The target is a DUF86 domain-containing protein from Actinomycetes.

Target sequence: MNGCLCGGTRKRLADILDAAEKIAARVRRGRERYDADEDVQIVLTHLVQVIGEASFRLSSELTGRYRQVPWRQIVGMRHRVVHDYFAVDLDVLWAAASIDVPRLAEQVQGILDELTSHRDGIAGSHAAEDPER

Starting minibinder sequence: MTPEEIAEVKRVMKEVFEKGSPAREEALEALARNGKDDPDSEDVKELNSFFAFALLYYQNSFASGEMTAEEAAQGMREAFDEAMAKVDDVMRKQ

Structure prediction before any mutation:
Amino acid sequence: MNGCLCGGTRKRLADILDAAEKIAARVRRGRERYDADEDVQIVLTHLVQVIGEASFRLSSELTGRYRQVPWRQIVGMRHRVVHDYFAVDLDVLWAAASIDVPRLAEQVQGILDELTSHRDGIAGSHAAEDPER
Amino acid sequence: MTPEEIAEVKRVMKEVFEKGSPAREEALEALARNGKDDPDSEDVKELNSFFAFALLYYQNSFASGEMTAEEAAQGMREAFDEAMAKVDDVMRKQ
């Protein structure tokens, strides 16, 4: 019938959580490994881009409900860094990966839990107008 | 991109966004005056998260070539104005 907007939203939220866990796995291996291994730095940059892309595909209705999350800045992270490694501040990337991405993951898990509880209580409540665009 | 362009973007990051910058300290002082200067409060965490993701966004946009140094610097100043609007909103709910 209607497109599965909650299913698409749940997939994007799950993609954020999956990327955040992959970031966490690399952060747990320590700052020294990160500093010494360009491949780890590149992977973290890519995983941040994955989070940005998944966030870009969230509806304005969802992001408007959870304004405590800086969605606009997160969506902007979808840009690939391919040309100038001297411009990348690896301390900024590490701080985000080790502190702020875990916080984002907690917030996203909370959103996903709310959508799951709300969906369990509501069946087929689609008006002719779809509030998500 | 040139070392001078990189230095300009990093200078704006230090002046506006980095921990201890005058602009960021002004935002934290506004929260403190309203009893929000608890490092575990959600308002403080939200402000810090905004700065962290904004820093990452603008440095990556500049490094990727999506923004010039001037565009990134201006974007950071506009993002700071947005952060201050959020602080003002928090204070009005008191």
């Amino acid at each position: 019938m209607n497109g599965c907007l909650c299913g698409g939203t749940r997939k994007r939220l799950a993609d954020i959580l999956d990327a955040a866990e992959k970031i966490a796995a690399r952060v747990r291996r320590g700052r020294e490994r990160y500093d010494a291994d360009e491949d780890v730095q590149i992977v973290l940059t890519h995983l941040v881009q994955v989070i940005g892309e998944a966030s870009f595909r969230l509806s304005s209705e969802l992001t408007g409900r959870y304004r405590q999350v800086p969605w606009r800045q997160i969506v902007g992270m979808r840009h690939r860094v391919v040309h100038d490694y001297f411009a990348v501040d690896l301390d900024v990337l590490w701080a985000a990966a080790s502190i702020d991405v875990p916080r984002l993951a907690e917030q996203v898990q909370g959103i996903l839990d709310e959508l799951t509880s709300h969906r369990d209580g509501i069946a087929g409540s689609h008006a002719a107008e779809d509030p998500e665009r | 991109m040139t070392p001078e362009e990189i230095a300009e973007v990093k200078r704006v990051m230090k002046e506006v966004f980095e921990k201890g910058s005058p602009a960021r300290e002004e935002a934290l002082e506004a929260l403190a005056r309203n009893g929000k200067d608890d490092p575990d409060s959600e308002d403080v965490k939200e402000l810090n998260s905004f700065f962290a993701f904004a820093l990452l966004y603008y440095q990556n946009s500049f490094a990727s070539g999506e923004m010039t140094a001037e565009e990134a610097a201006q974007g950071m100043r506009e993002a700071f104005d947005e952060a201050m609007a959020k602080v003002d909103d928090v204070m009005r709910k008191q």

All structures and all effects of substitutions described here are computed predictions, not measurements.

The first mutant changes binder leucine 56 to isoleucine, and in the model it appears to impair binding severely. Leu56, on the binder's third helix, nestles against target Val48, Met77, Val92 and Leu93, whereas the mutant has no reliable placement on the target. Isoleucine is just as hydrophobic but branches closer to the backbone, so side-chain shape probably matters here.

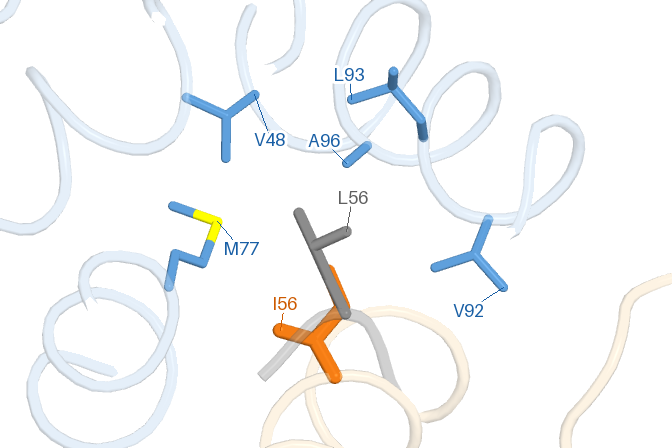
Leucine 56 to isoleucine, with the old side chain in gray, the new one in orange, and target Val48, Met77, Val92 and Leu93 in blue. These views use one predicted model apiece and draw its polar contacts as dashes; a bond that most other predictions lack is treated as absent in the text.

For the mutant combining glutamine 59 to leucine with asparagine 60 to serine, the predicted verdict is a greatly impaired binder. On the third helix, Gln59 hydrogen-bonds to the backbone of target Asp89 and touches Val92, while binder Asn60 rests on target Val81. Leucine cannot make that hydrogen bond, and serine has a shorter reach. Either could explain why no dependable complex emerges.

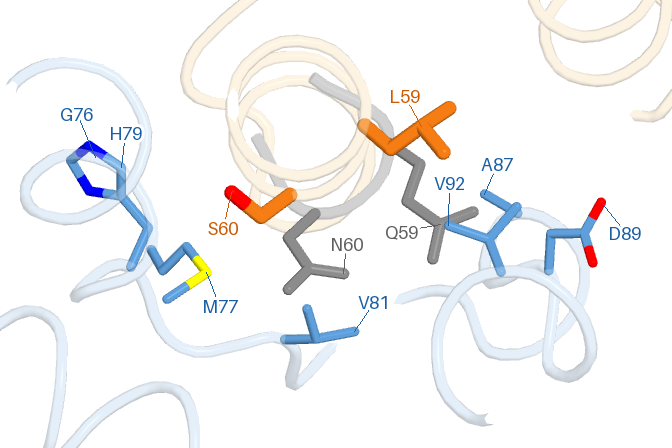
Glutamine 59 to leucine and asparagine 60 to serine, overlaid on the earlier pose near target Val81, Asp89 and Val92.

The predicted affinity conferred by leucine 55 to phenylalanine falls far short of the running best, still the starting design. Binder Leu55 only grazes target Val92, yet with phenylalanine the docking becomes uncertain. A light contact does not necessarily mean there is room for a rigid ring.

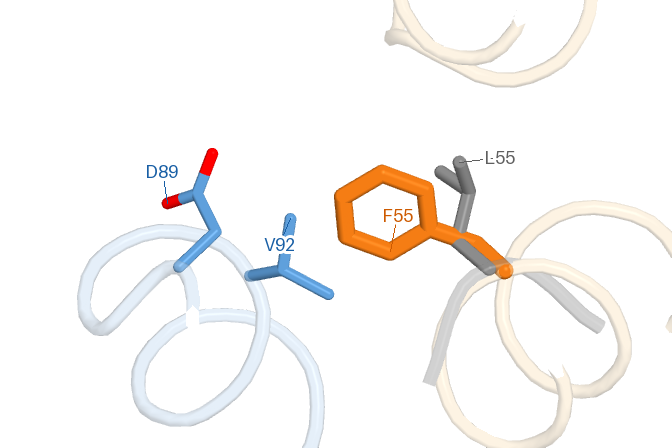
Leucine 55 to phenylalanine, overlaid on the earlier pose near target Asp89 and Val92.

With phenylalanine 17 to histidine and arginine 24 to methionine, computed affinity shows a large improvement over the running best. Both sit on the first helix, where neither original residue holds a lasting contact with the target. His17 now meets target Asp91, Val92 and Ala95, a partly charged patch that may suit a polar ring, while Met24 stays unengaged.

The binder also shifts. Its Ile6 gains target Tyr85 and its Met13 gains Asp89 and Val92, while binder Glu46, Phe50 and Ala52 give up packing against target Gln68, Gln73 and Asp100, respectively. This mutant cannot divide the credit between its substitutions, and both are carried forward.

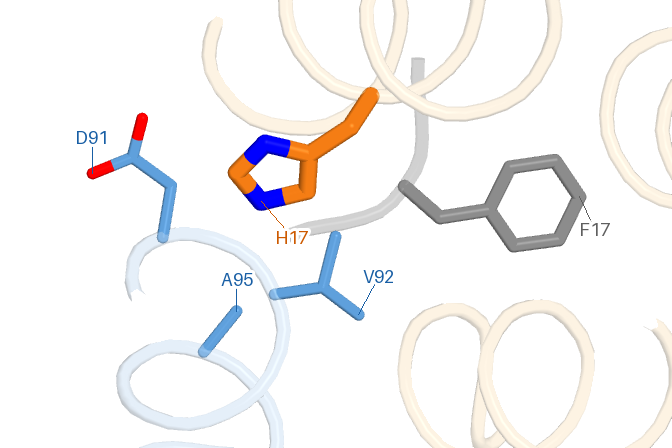
Phenylalanine 17 to histidine, with the old binder overlaid on the new pose near target Asp91, Val92 and Ala95.

Changing phenylalanine 50 to methionine and glutamine 59 to glutamate leaves predicted affinity sharply diminished versus the running best. In the shifted pose, binder loop residue Phe50 lies against target Pro70, Asp100, Arg103, Leu104 and Gln107, and binder Gln59 against target Phe86. The mutant finds no convincing pose. Losing the broad ring, adding a negative charge, or both could be responsible.

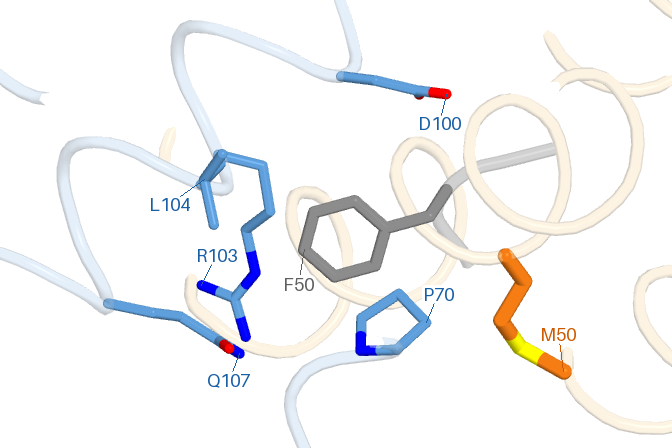
Phenylalanine 50 to methionine, overlaid on the earlier pose near target Pro70, Asp100, Arg103 and Leu104.

Modeled next is tyrosine 57 to lysine, which appears to weaken binding greatly. Binder Tyr57 hydrogen-bonds to target Arg72 and leans on both it and Gln73. Lysine removes the ring and would bring a positive charge near the arginine, a plausible reason why the mutant cannot be placed reliably.

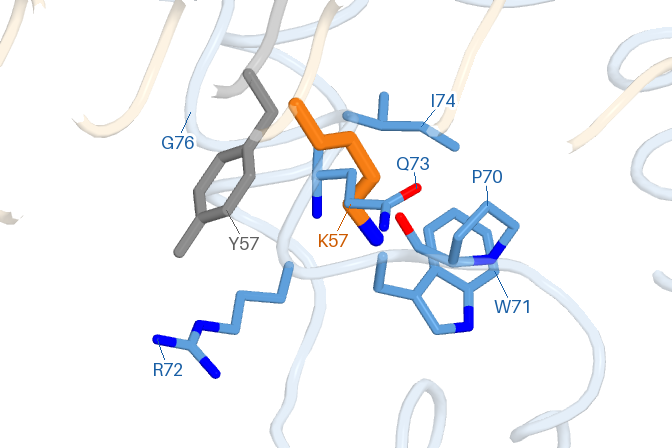
Tyrosine 57 to lysine, overlaid on the earlier pose near target Arg72 and Gln73.

For phenylalanine 50 to proline, the computed verdict is an impaired binder. Pro50 keeps the loop in touch with target Pro70 and Asp100 but lets go of Arg103, Leu104 and Gln107. Its compact ring apparently cannot span the surface that phenylalanine covers.

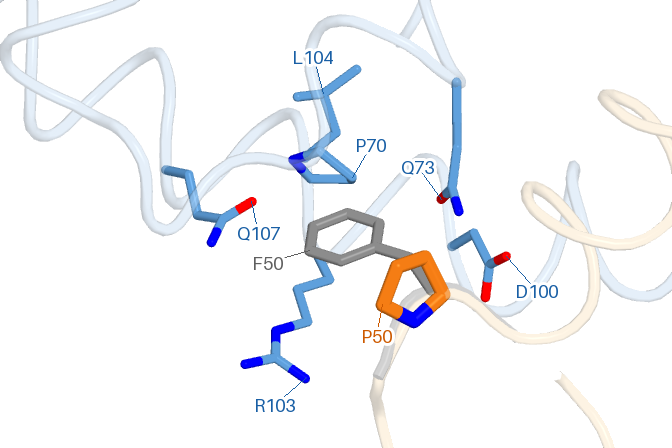
Phenylalanine 50 to proline, with target Pro70, Asp100, Arg103, Leu104 and Gln107.

The affinity expected from leucine 55 to phenylalanine plus glutamine 59 to asparagine trails that of the running best by a wide margin. Binder Leu55 and Gln59 contact target Val92 and Phe86, respectively, and the mutant's pose is uncertain. Phenylalanine 55 alone is damaging in the starting design and may be again, though the shorter amide at 59 could contribute.

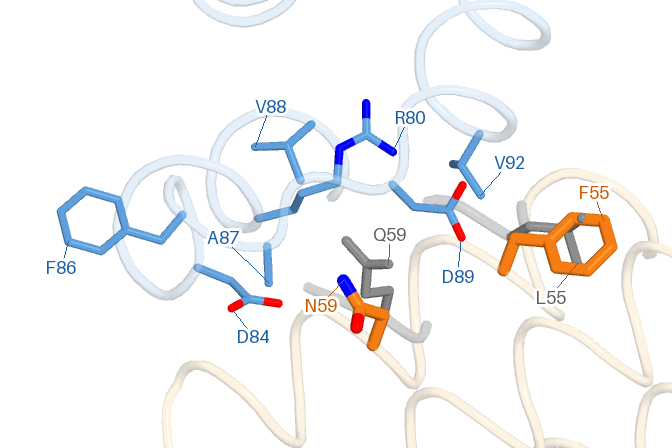
Leucine 55 to phenylalanine and glutamine 59 to asparagine, with target Phe86, Asp89 and Val92.

With alanine 52 to valine and leucine 55 to lysine, predicted affinity shows a steep decline from the running best. Binder Ala52 fits against target Ala95 and Ala96 while its backbone hydrogen-bonds to Asp100, and binder Leu55 covers target Val92. No trustworthy arrangement replaces these contacts. Valine may crowd the close approach, and lysine would set a charge against a nonpolar side chain.

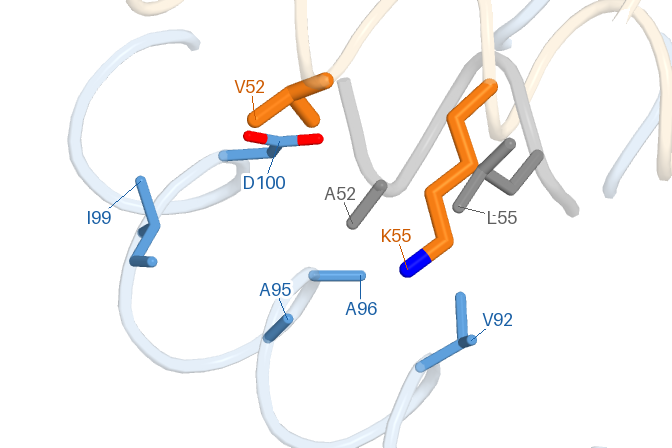
Alanine 52 to valine and leucine 55 to lysine, overlaid on the earlier pose near target Val92, Ala95, Ala96 and Asp100.

Changing alanine 63 to glycine leaves modeled affinity improved over the running best. Ala63, late in the third helix, makes a backbone hydrogen bond to target His83 and presses on Phe86. Gly63 merely brushes both, and binder Phe50 loses target Gln107. These thinner contacts do not explain the gain, though added backbone freedom might. Gly63 is carried forward.

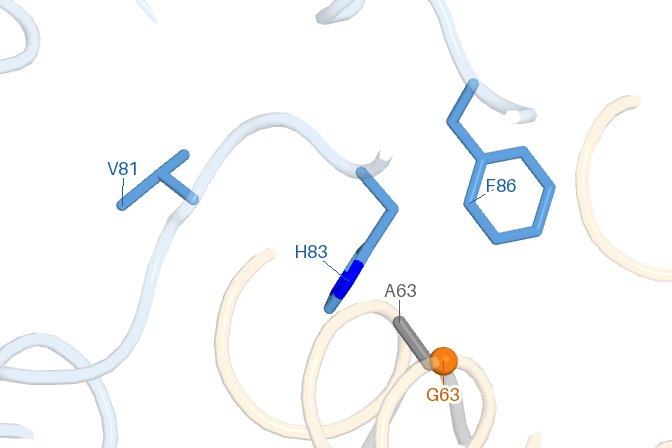
Alanine 63 to glycine, with target Val81, His83 and Phe86.

Modeled together, phenylalanine 50 to glycine and alanine 52 to glycine appear to impair binding badly. Gly50 only skims target Gln73 and Asp100, and Gly52 keeps the backbone hydrogen bond to Asp100 but loses Ala95 and Ala96. Elsewhere, binder Lys10 leaves target Phe86, and binder Gln59 gains a hydrogen bond to the backbone of target Ala87. Hydrogen bonds seem unable to make up for so much lost packing.

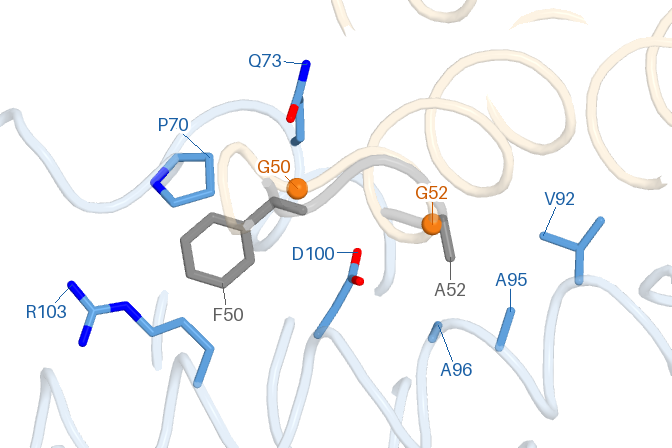
Phenylalanine 50 to glycine and alanine 52 to glycine, with target Pro70, Ala95, Ala96 and Asp100.

For tyrosine 57 to aspartate, the predicted verdict is a much poorer binder. Binder Tyr57 hydrogen-bonds to target Arg72 and lies along Gln73. Aspartate could in principle pair with the arginine, yet no clear pose results. Since lysine also fares badly, tyrosine's ring and reach probably matter more than charge.

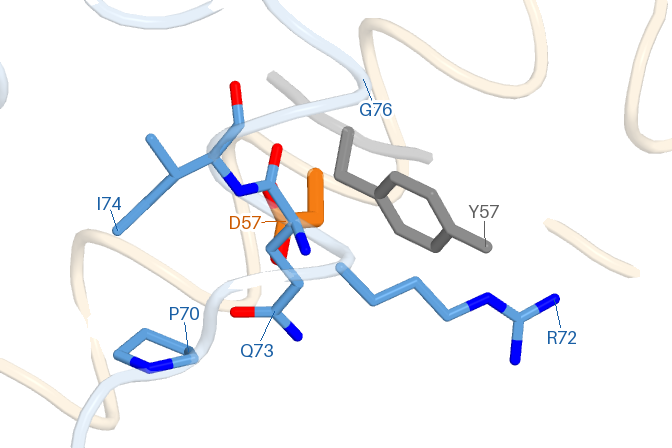
Tyrosine 57 to aspartate, overlaid on the earlier pose near target Arg72 and Gln73.

The computed affinity conferred by methionine 24 to arginine lies far below that of the running best. Binder Met24 has no persistent target contact, but restoring the starting residue leaves the docking unresolved. Methionine evidently matters in this background, for reasons the contacts do not reveal.

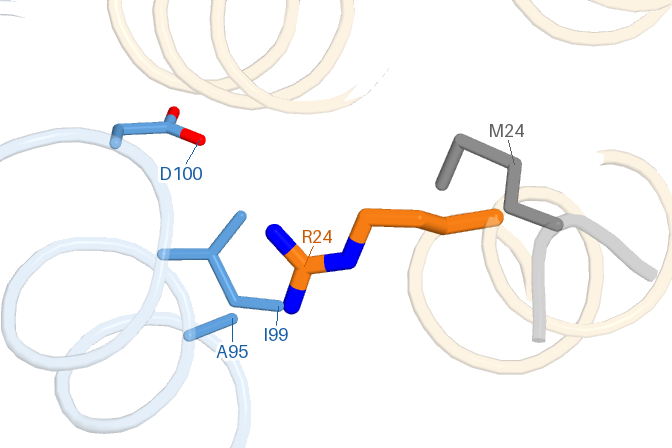
Methionine 24 to arginine, overlaid on the earlier pose near target Ala95, Ile99 and Asp100.

With tyrosine 57 to aspartate and tyrosine 58 to leucine, expected affinity drops far below the running best. The ring that meets target Arg72 and Gln73 is again removed, and again no credible complex forms. Binder Tyr58 does not consistently touch the target, and replacing it offers no rescue.

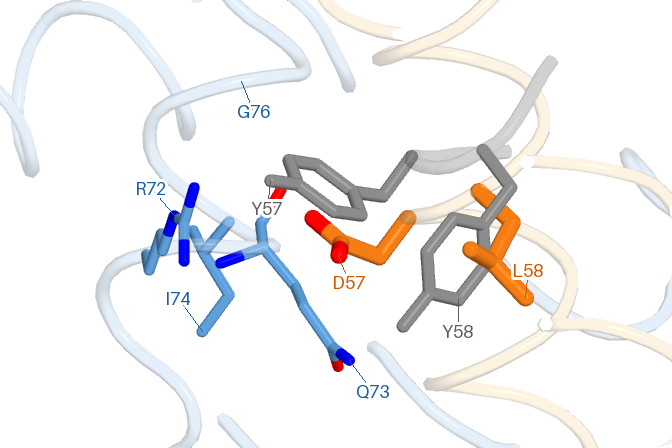
Tyrosine 57 to aspartate and tyrosine 58 to leucine, overlaid on the earlier pose near target Arg72 and Gln73.

Changing methionine 24 to arginine and alanine 83 to tyrosine leaves predicted affinity improved over the running best. Unlike Met24, Arg24 reaches target Ile99, perhaps through its aliphatic stem. Binder Asn48 joins it there, although binder Lys45 draws close to the like charge of target Arg103.

Position 83, on the binder's fourth helix, has no stable target contact with either residue. Still, Arg24 alone fares very poorly, so Tyr83 makes the difference, possibly by altering how the binder's own helices pack. Both substitutions are carried forward.

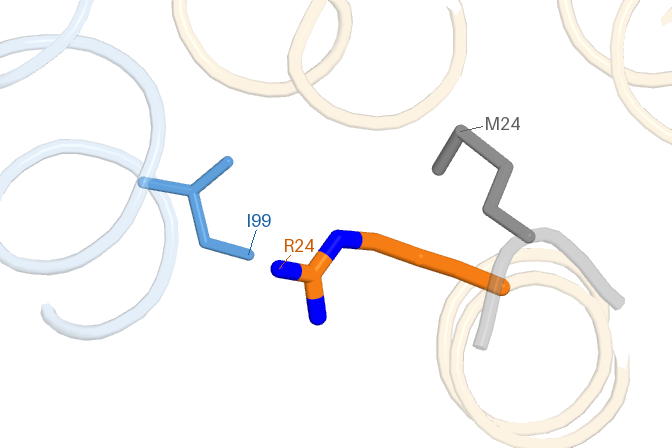
Methionine 24 to arginine, with target Ile99.

For phenylalanine 50 to serine with glycine 63 to alanine, the modeled verdict is an impaired binder. Ser50 retains only target Pro70, giving up Asp100, Arg103, Leu104 and Gln107, while Ala63 restores firmer contact with target Phe86. Earlier mutants favor both phenylalanine at 50 and glycine at 63, so each substitution may share in the loss.

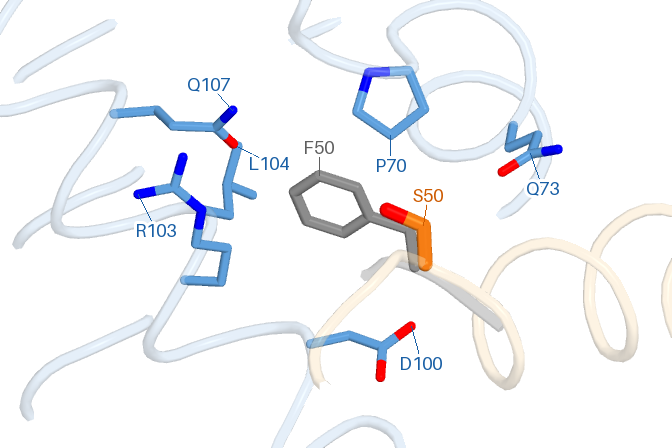
Phenylalanine 50 to serine, with target Pro70, Asp100, Arg103, Leu104 and Gln107.

The best design overall carries phenylalanine 17 to histidine, alanine 63 to glycine and alanine 83 to tyrosine, with position 24 back at its original arginine. It is predicted to bind far better than the start, through a confidently modeled interface.

Final sequence: MTPEEIAEVKRVMKEVHEKGSPAREEALEALARNGKDDPDSEDVKELNSFFAFALLYYQNSFGSGEMTAEEAAQGMREAFDEYMAKVDDVMRKQ

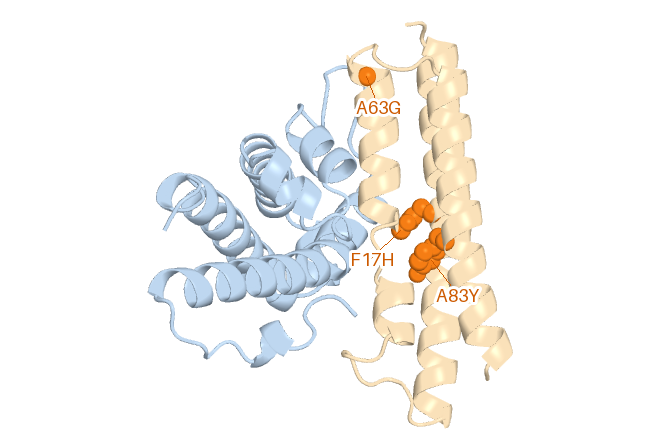
The final complex, with the target in pale blue, the binder in pale orange, and side chains that differ from the start as orange spheres.

Against this target, the predictions favor a binder anchored by its third helix and the loop before it. Position 50 does best with a broad aromatic ring spanning target Pro70, Asp100, Arg103, Leu104 and Gln107. Binder Phe53, never varied, lies against a largely hydrophobic patch that includes target Ile74, Met77, Val101 and Leu104, and its backbone joins that of a small Ala52 in hydrogen-bonding to target Asp100. Leucines at 55 and 56 suit target Val92, and tyrosine at 57 suits target Arg72 and Gln73. The amides of binder Gln59 and Asn60 end up bonded to the target backbone at Val81 and Gly76, though neither is tested alone.

The first helix widens the interface, with Ile6 and Lys10 on target Phe86, Met13 and His17 around target Val92, and Arg24 on target Ile99. The predictions also favor glycine at 63 and, in the later designs, arginine at 24 only alongside Tyr83. They disfavor shrinking position 50, branching near the backbone at 56, a bulky ring at 55, and either charge in place of Tyr57.